# Side-chain chemistry at the interface of a minibinder and a RidA family protein

A surface that mixes charged side chains, exposed backbone and small nonpolar patches poses a chemical problem: a binder must cover it while compensating the polar groups it takes out of water. The site examined here, on a bacterial RidA family protein, was of this kind, and an 83-residue minibinder approached it with two helices.

Target sequence: MTAIQTPHAPAAIGPYAQGRTGSLSGRWIVSSGQVGLDPATGKLVPGGVGAETERALQNLDAVLNAAHAGLGDVVKTTVFLADMGDFAAMNEVYGRFFPEPKPARSTVAVRSLPRDARVEIEAWAFLP

Starting binder sequence: SVPMTKEEKILRKIEKELLKIRDSLMKILFALIAADKETKDGERKERVKELIQKVWDILKPLFRILDAVDQMIEEVREEAARQ

Folding the sequences together gives this model.
């Protein structure tokens, strides 16, 4: 699975690839959107969008681990933010969790998220 | 229900040990991510990022082994169910 890069499209403005590509062989994993809920308590972690991003990515990793995969197998994410003003804080955390090559990504602001979360992240992973 | 064969018992023991290794590597990975956040020295920060990448490089083949073992367990169970 390789990252797509071209000067004929806008350069990435954060920790993501313009696109990802690979063969059709293998298997795929699609996650539900993950929010910053502590799996032990069922409550959002305190500390704002940064802490919620970290928890959401740990939750995503746990889902992938159950399917014998990890964040390094992710090719596409979608990040939902309650407020686009949180983009930089989300990026700071997000970039630490994904190895190279980074997933392709869409980031959008929405009217609201479950449990009044500040961030929700879903992913596709493709494996050989 | 179908009783577990000796072959399945061995494979599940192997899986159990592999899952322990995965869990330890995940703990190391998240500790390194925390170290990346806290490291101020530029050279050490780059070395931490390199270690994060290397731990991912270990985790990928480990996940492939886990997947293969899981598949073998399913094959053995299906085989036993046909007996």
């Amino acid at each position: 699975m390789t990252a797509i890069q071209t000067p004929h499209a806008p350069a990435a403005i954060g920790p993501y690839a313009q696109g990802r590509t690979g063969s059709l062989s293998g298997r795929w994993i699609v996650s539900s959107g993950q929010v910053g809920l502590d799996p032990a308590t069922g409550k959002l972690v305190p500390g704002g969008v940064g802490a919620e991003t970290e928890r959401a990515l740990q939750n995503l990793d746990a889902v992938l681990n159950a399917a014998h995969a990890g964040l390094g197998d992710v090719v596409k994410t979608t990040v939902f933010l309650a407020d686009m003003g949180d983009f930089a804080a989300m990026n700071e955390v997000y970039g630490r969790f994904f190895p190279e090559p980074k997933p392709a990504r869409s980031t959008v602001a929405v009217r609201s998220l479950p449990r009044d979360a500040r961030v929700e992240i879903e992913a596709w992973a493709f494996l050989p | 229900s179908v009783p577990m064969t000796k072959e399945e018992k061995i494979l599940r023991k192997i899986e159990k040990e592999l899952l322990k290794i995965r869990d330890s590597l995940m703990k190391i990975l998240f500790a390194l991510i925390a170290a990346d956040k806290e490291t101020k020295d530029g050279e050490r920060k780059e070395r931490v990022k390199e270690l994060i990448q290397k731990v991912w490089d270990i985790l990928k083949p480990l996940f492939r082994i886990l997947d293969a073992v899981d598949q073998m367990i399913e094959e053995v169970r299906e085989e036993a169910a046909r007996q």

Nothing was assayed, so all structures and effects on binding are model predictions. Each design was made from, and compared with, the best design so far, termed the baseline.

## R to Y at position 22

R22, on the binder's first helix, lay against target N65 and hydrogen-bonded to its backbone. With tyrosine in its place, predicted binding was greatly reduced. The complex could not be modelled reliably, but a rigid ring may lack the reach and adaptability of arginine.

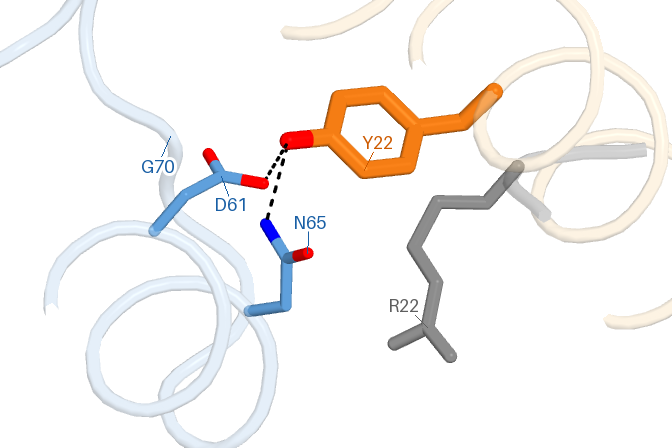
R to Y at position 22, with the old side chain gray, the new one orange, and target D61, N65 and G70 blue. Dashes in these pictures mark polar contacts in a single prediction; only those that persist from model to model count as bonds in the text.

## F to L at position 63

On the second helix, binder F63 covered target N65, H68, A69 and G70. Predicted affinity fell when it became leucine. The binder's placement was uncertain, though leucine plausibly covered this stretch less well than a flat ring.

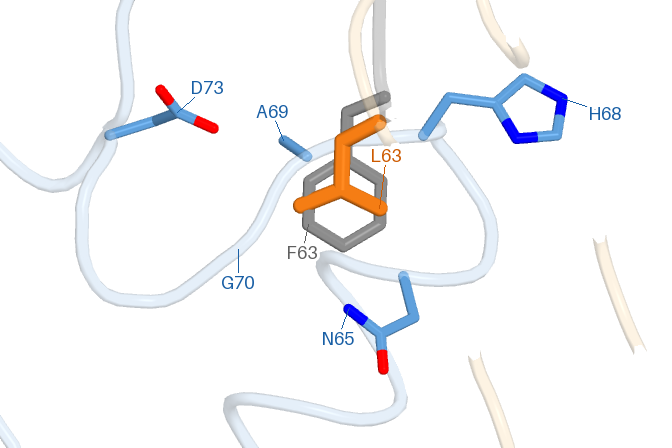
F to L at position 63, beside target N65, H68, A69 and G70.

## F to I at position 30

Binder F30, on the first helix, rested against target Q58, D61 and F97. Its mutation to isoleucine was computed to be unfavorable. No dependable geometry emerged, but a shorter, branched side chain may have been unable to span these residues.

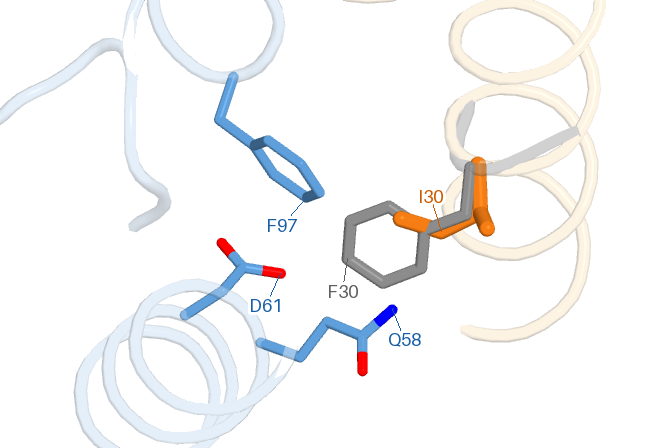
F to I at position 30, with target Q58, D61 and F97.

## F to Y at position 63

Tyrosine added a hydroxyl to the binder ring that lay over target N65 and H68 through G70. The design scored below the baseline. Its contacts could not be assigned with confidence; the hydroxyl may have been crowded, or stripped of water without gaining a partner.

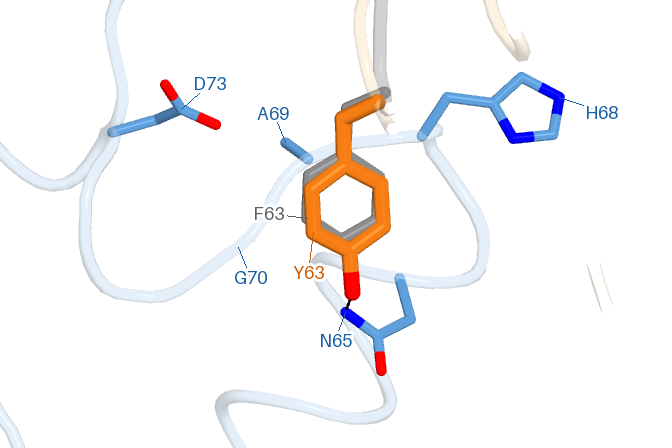
F to Y at position 63, near target N65, H68, A69, G70 and D73.

## W to H at position 56

W56, on the binder's second helix, contacted target G70, L71, G72 and P99. With histidine there, predicted binding was improved, and this design became the baseline. H56 kept the contact with target P99 and formed a hydrogen bond to the backbone of target F97. A well-placed polar bond appeared to be worth more here than the indole's broader coverage.

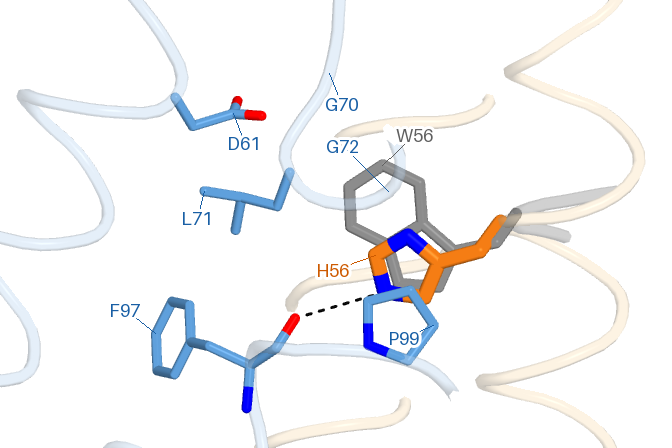
W to H at position 56, among target G70, L71, G72, F97 and P99.

## Q to N at position 53 and H to V at position 56

Binder Q53, on the second helix, touched target P99 and E100 and hydrogen-bonded to the latter's backbone, while binder H56 engaged target F97 and P99. When they became asparagine and valine, respectively, predicted affinity fell sharply. No reliable arrangement was obtained. Shortening the amide and removing the imidazole could have broken both backbone bonds, but the effects were not separable.

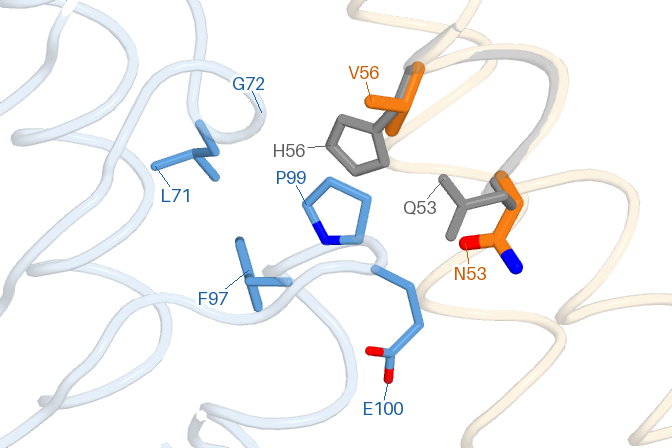
Q to N at position 53 and H to V at position 56, laid onto the earlier design's pose near target F97, P99 and E100.

## R to F at position 22 and K to R at position 37

In the baseline, binder R22 lay against target N65, and binder K37, farther along the first helix, against target R96. With phenylalanine at 22 and arginine at 37, the modelled interface deteriorated markedly. F22 made no persistent contact, whereas R37 retained target R96 and added a salt bridge to target E54. The lost contact at 22 was the likelier cause, although this pair alone could not establish that.

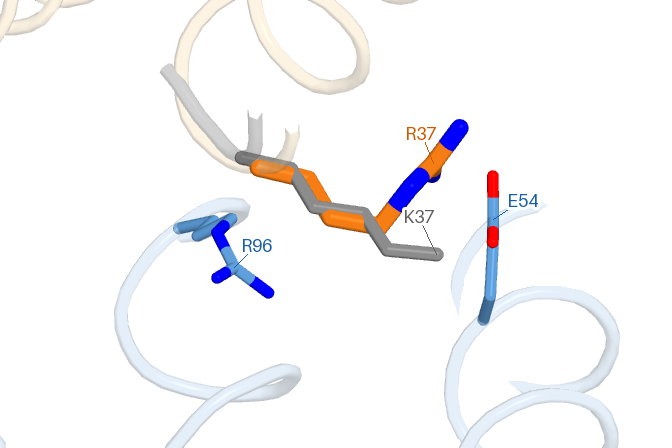
K to R at position 37 in the double mutant, with target E54 and R96.

## F to I at position 63

Isoleucine replaced the binder ring spanning target N65, H68, A69 and G70. The mutation was computed to be strongly unfavorable. The bound orientation remained doubtful, but, as with leucine, an aliphatic side chain probably matched this loop poorly.

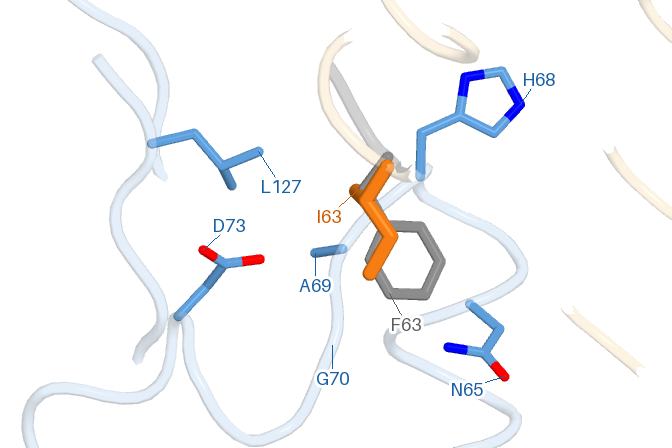
F to I at position 63, facing target N65, H68, A69 and G70.

## F to T at position 30

Threonine put a small polar group where binder F30 had met target Q58, D61 and F97. Predicted binding was greatly reduced. T30 held no lasting contact, and binder R22 and M26 also lost their contacts with target N65 and D61, respectively. Together with the isoleucine result, this suggested that the large ring helped seat the first helix.

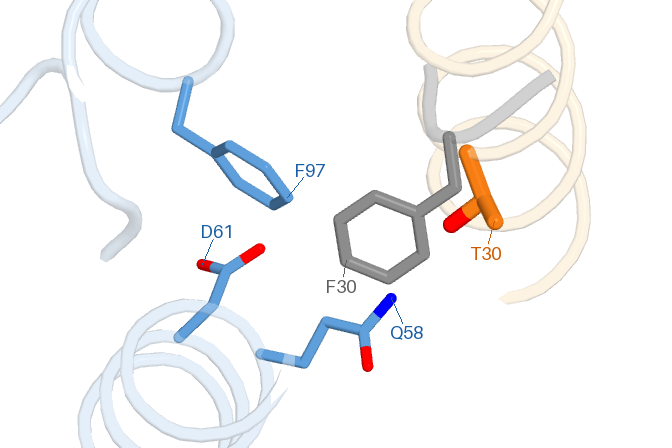
F to T at position 30, opposite target Q58, D61 and F97.

## K to R at position 37

Binder K37, which leaned on target R96, was now mutated to arginine alone. Predicted binding was essentially unchanged, and the baseline was retained. R37 again touched target R96 and paired with target E54, a salt bridge that perhaps only repaid the cost of desolvating its charges. This pointed to R to F at position 22 as the source of the earlier double mutant's loss.

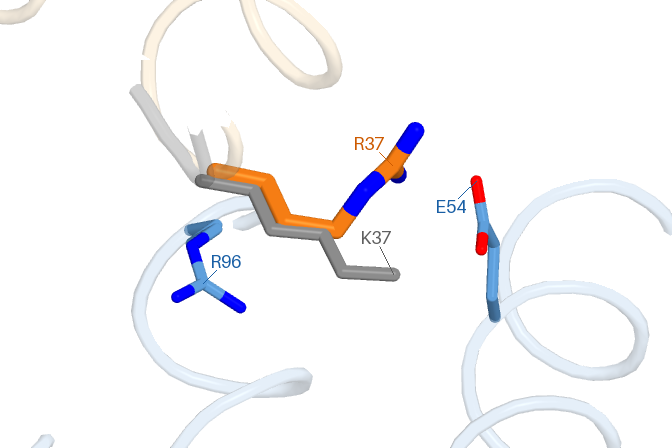
K to R at position 37 alone, with target E54 and R96.

## M to F at position 26

M26, on the binder's first helix, sat against target D61. The phenylalanine design scored far below the baseline. It could not be positioned with confidence, though a rigid nonpolar ring would plausibly sit poorly beside a carboxylate.

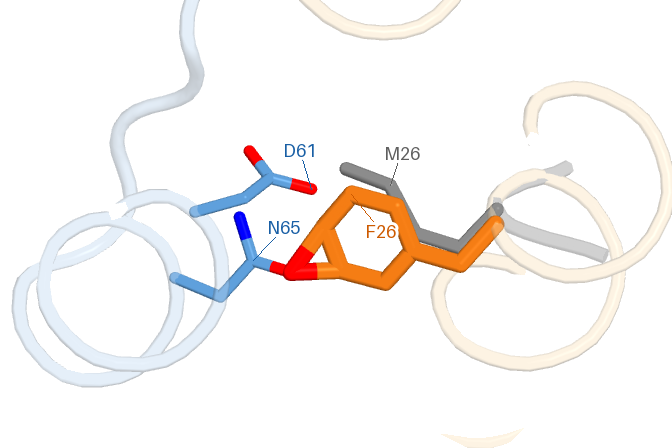
M to F at position 26, next to target D61 and N65.

## Q to I at position 53

Isoleucine replaced binder Q53, which touched target P99 and bonded to the backbone of target E100. Predicted affinity fell. I53 had no consistent partner, and the bond from binder H56 to the backbone of target F97 also disappeared. The glutamine may therefore have steadied its neighbor, consistent with the earlier result for mutating both.

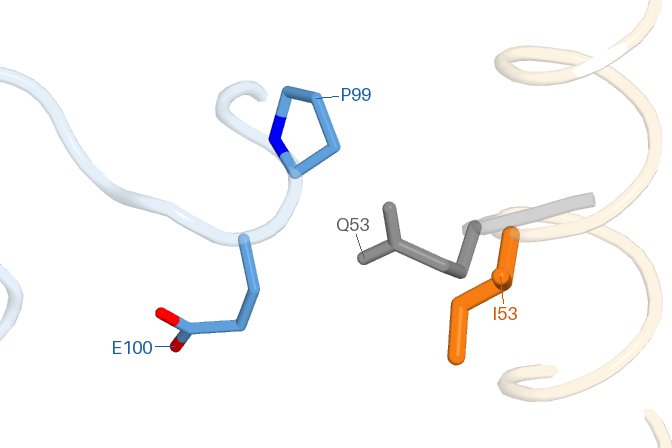
Q to I at position 53, alongside target P99 and E100.

## M to R at position 26

Arginine introduced a positive charge where binder M26 had contacted target D61. The modelled interface improved, and the mutation joined H56 in the baseline. R26 formed a salt bridge with target D61 and a hydrogen bond to the backbone of target Q58, apparently outweighing repulsion from nearby target R55. Unlike methionine or phenylalanine, arginine could complement the acidic side chain.

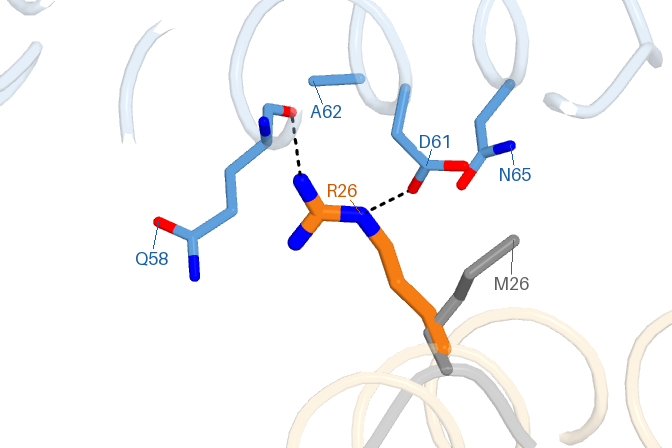
M to R at position 26, with target Q58, D61, A62 and N65.

## I to A at position 58 and D to Y at position 67

On the binder's second helix, I58 had no regular contact with the target, while D67 formed a salt bridge with target R27. With alanine at 58 and tyrosine at 67, predicted affinity rose, and both mutations were carried forward. A58 likewise made no regular contact, whereas Y67 lay against target R27 and H68. Ring packing may have more than replaced the salt bridge, but neither mutation was examined alone.

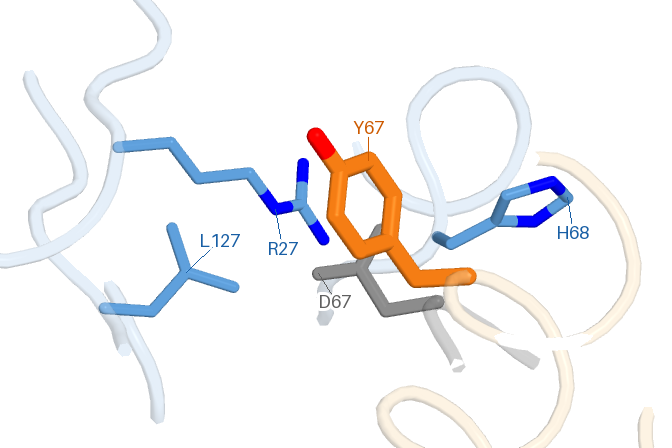
D to Y at position 67, near target R27, H68 and L127.

## E to R at position 15

Binder E15, on the first helix, had no stable partner on the target. Reversing its charge left predicted binding about the same, so the mutation was not kept. R15 only grazed target H68, and binder D70 gained a hydrogen bond to that histidine. These additions may have been too peripheral to matter.

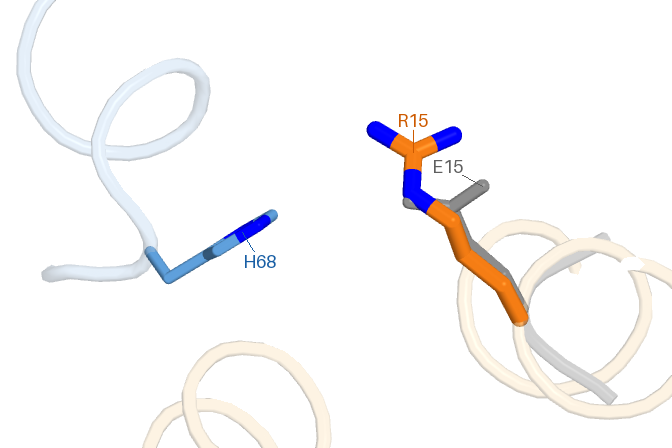
E to R at position 15, with target H68.

## F to W at position 63

Tryptophan enlarged the binder ring covering target N65, H68, A69 and G70. Predicted binding was reduced. W63 kept those partners, but binder R22 lost target N65, binder L66 lost target H68, and binder R26 no longer lay near target R55. The extra bulk probably displaced neighboring contacts; across the variants at 63, phenylalanine's size and shape seemed the closest fit.

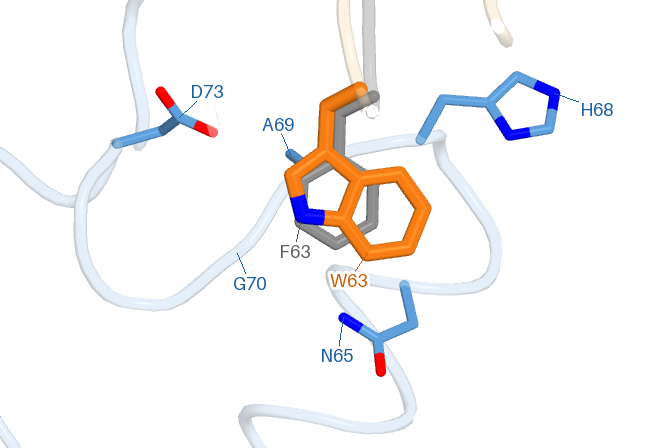
F to W at position 63, against target N65, H68, A69 and G70.

## The final design and the preferences of the site

The best design combined M to R at position 26, W to H at position 56, I to A at position 58 and D to Y at position 67. It scored far above the start, and its interface was modelled with confidence.

Final binder sequence: SVPMTKEEKILRKIEKELLKIRDSLRKILFALIAADKETKDGERKERVKELIQKVHDALKPLFRILYAVDQMIEEVREEAARQ

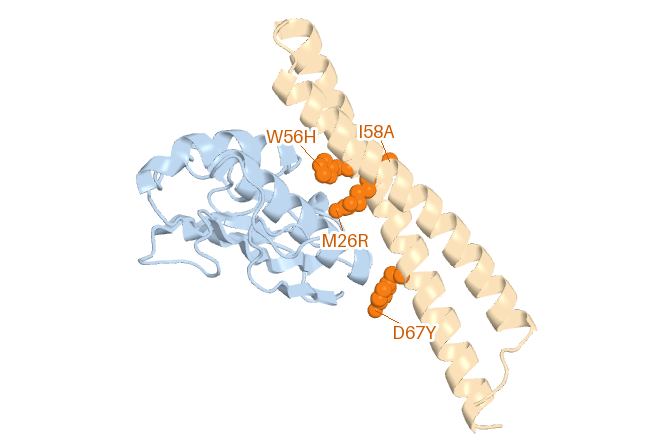
The final complex, with the target pale blue, the binder pale orange, and side chains differing from the start as orange spheres.

On the binder's first helix, the predictions favored arginine at 22 against target N65, arginine at 26 paired with target D61, and phenylalanine at 30 reaching target F97. Binder I33, D36 and K37 gathered around target R96, with arginine serving about equally at 37.

On the second helix, they favored glutamine at 53 and histidine at 56 to bond with exposed target backbone, and phenylalanine at 63 over the target loop from H68 to G70. Tyrosine at 67, against target R27 and H68, was supported only in combination with alanine at 58. Binder K60, R64 and L66 engaged target G72, D73 and H68, respectively, but were never varied.

The predictions argued against aromatic rings at 22 or 26, smaller branched side chains at 30, removal of the backbone-bonding groups at 53 and 56, and aliphatic, hydroxylated or larger replacements for the ring at 63.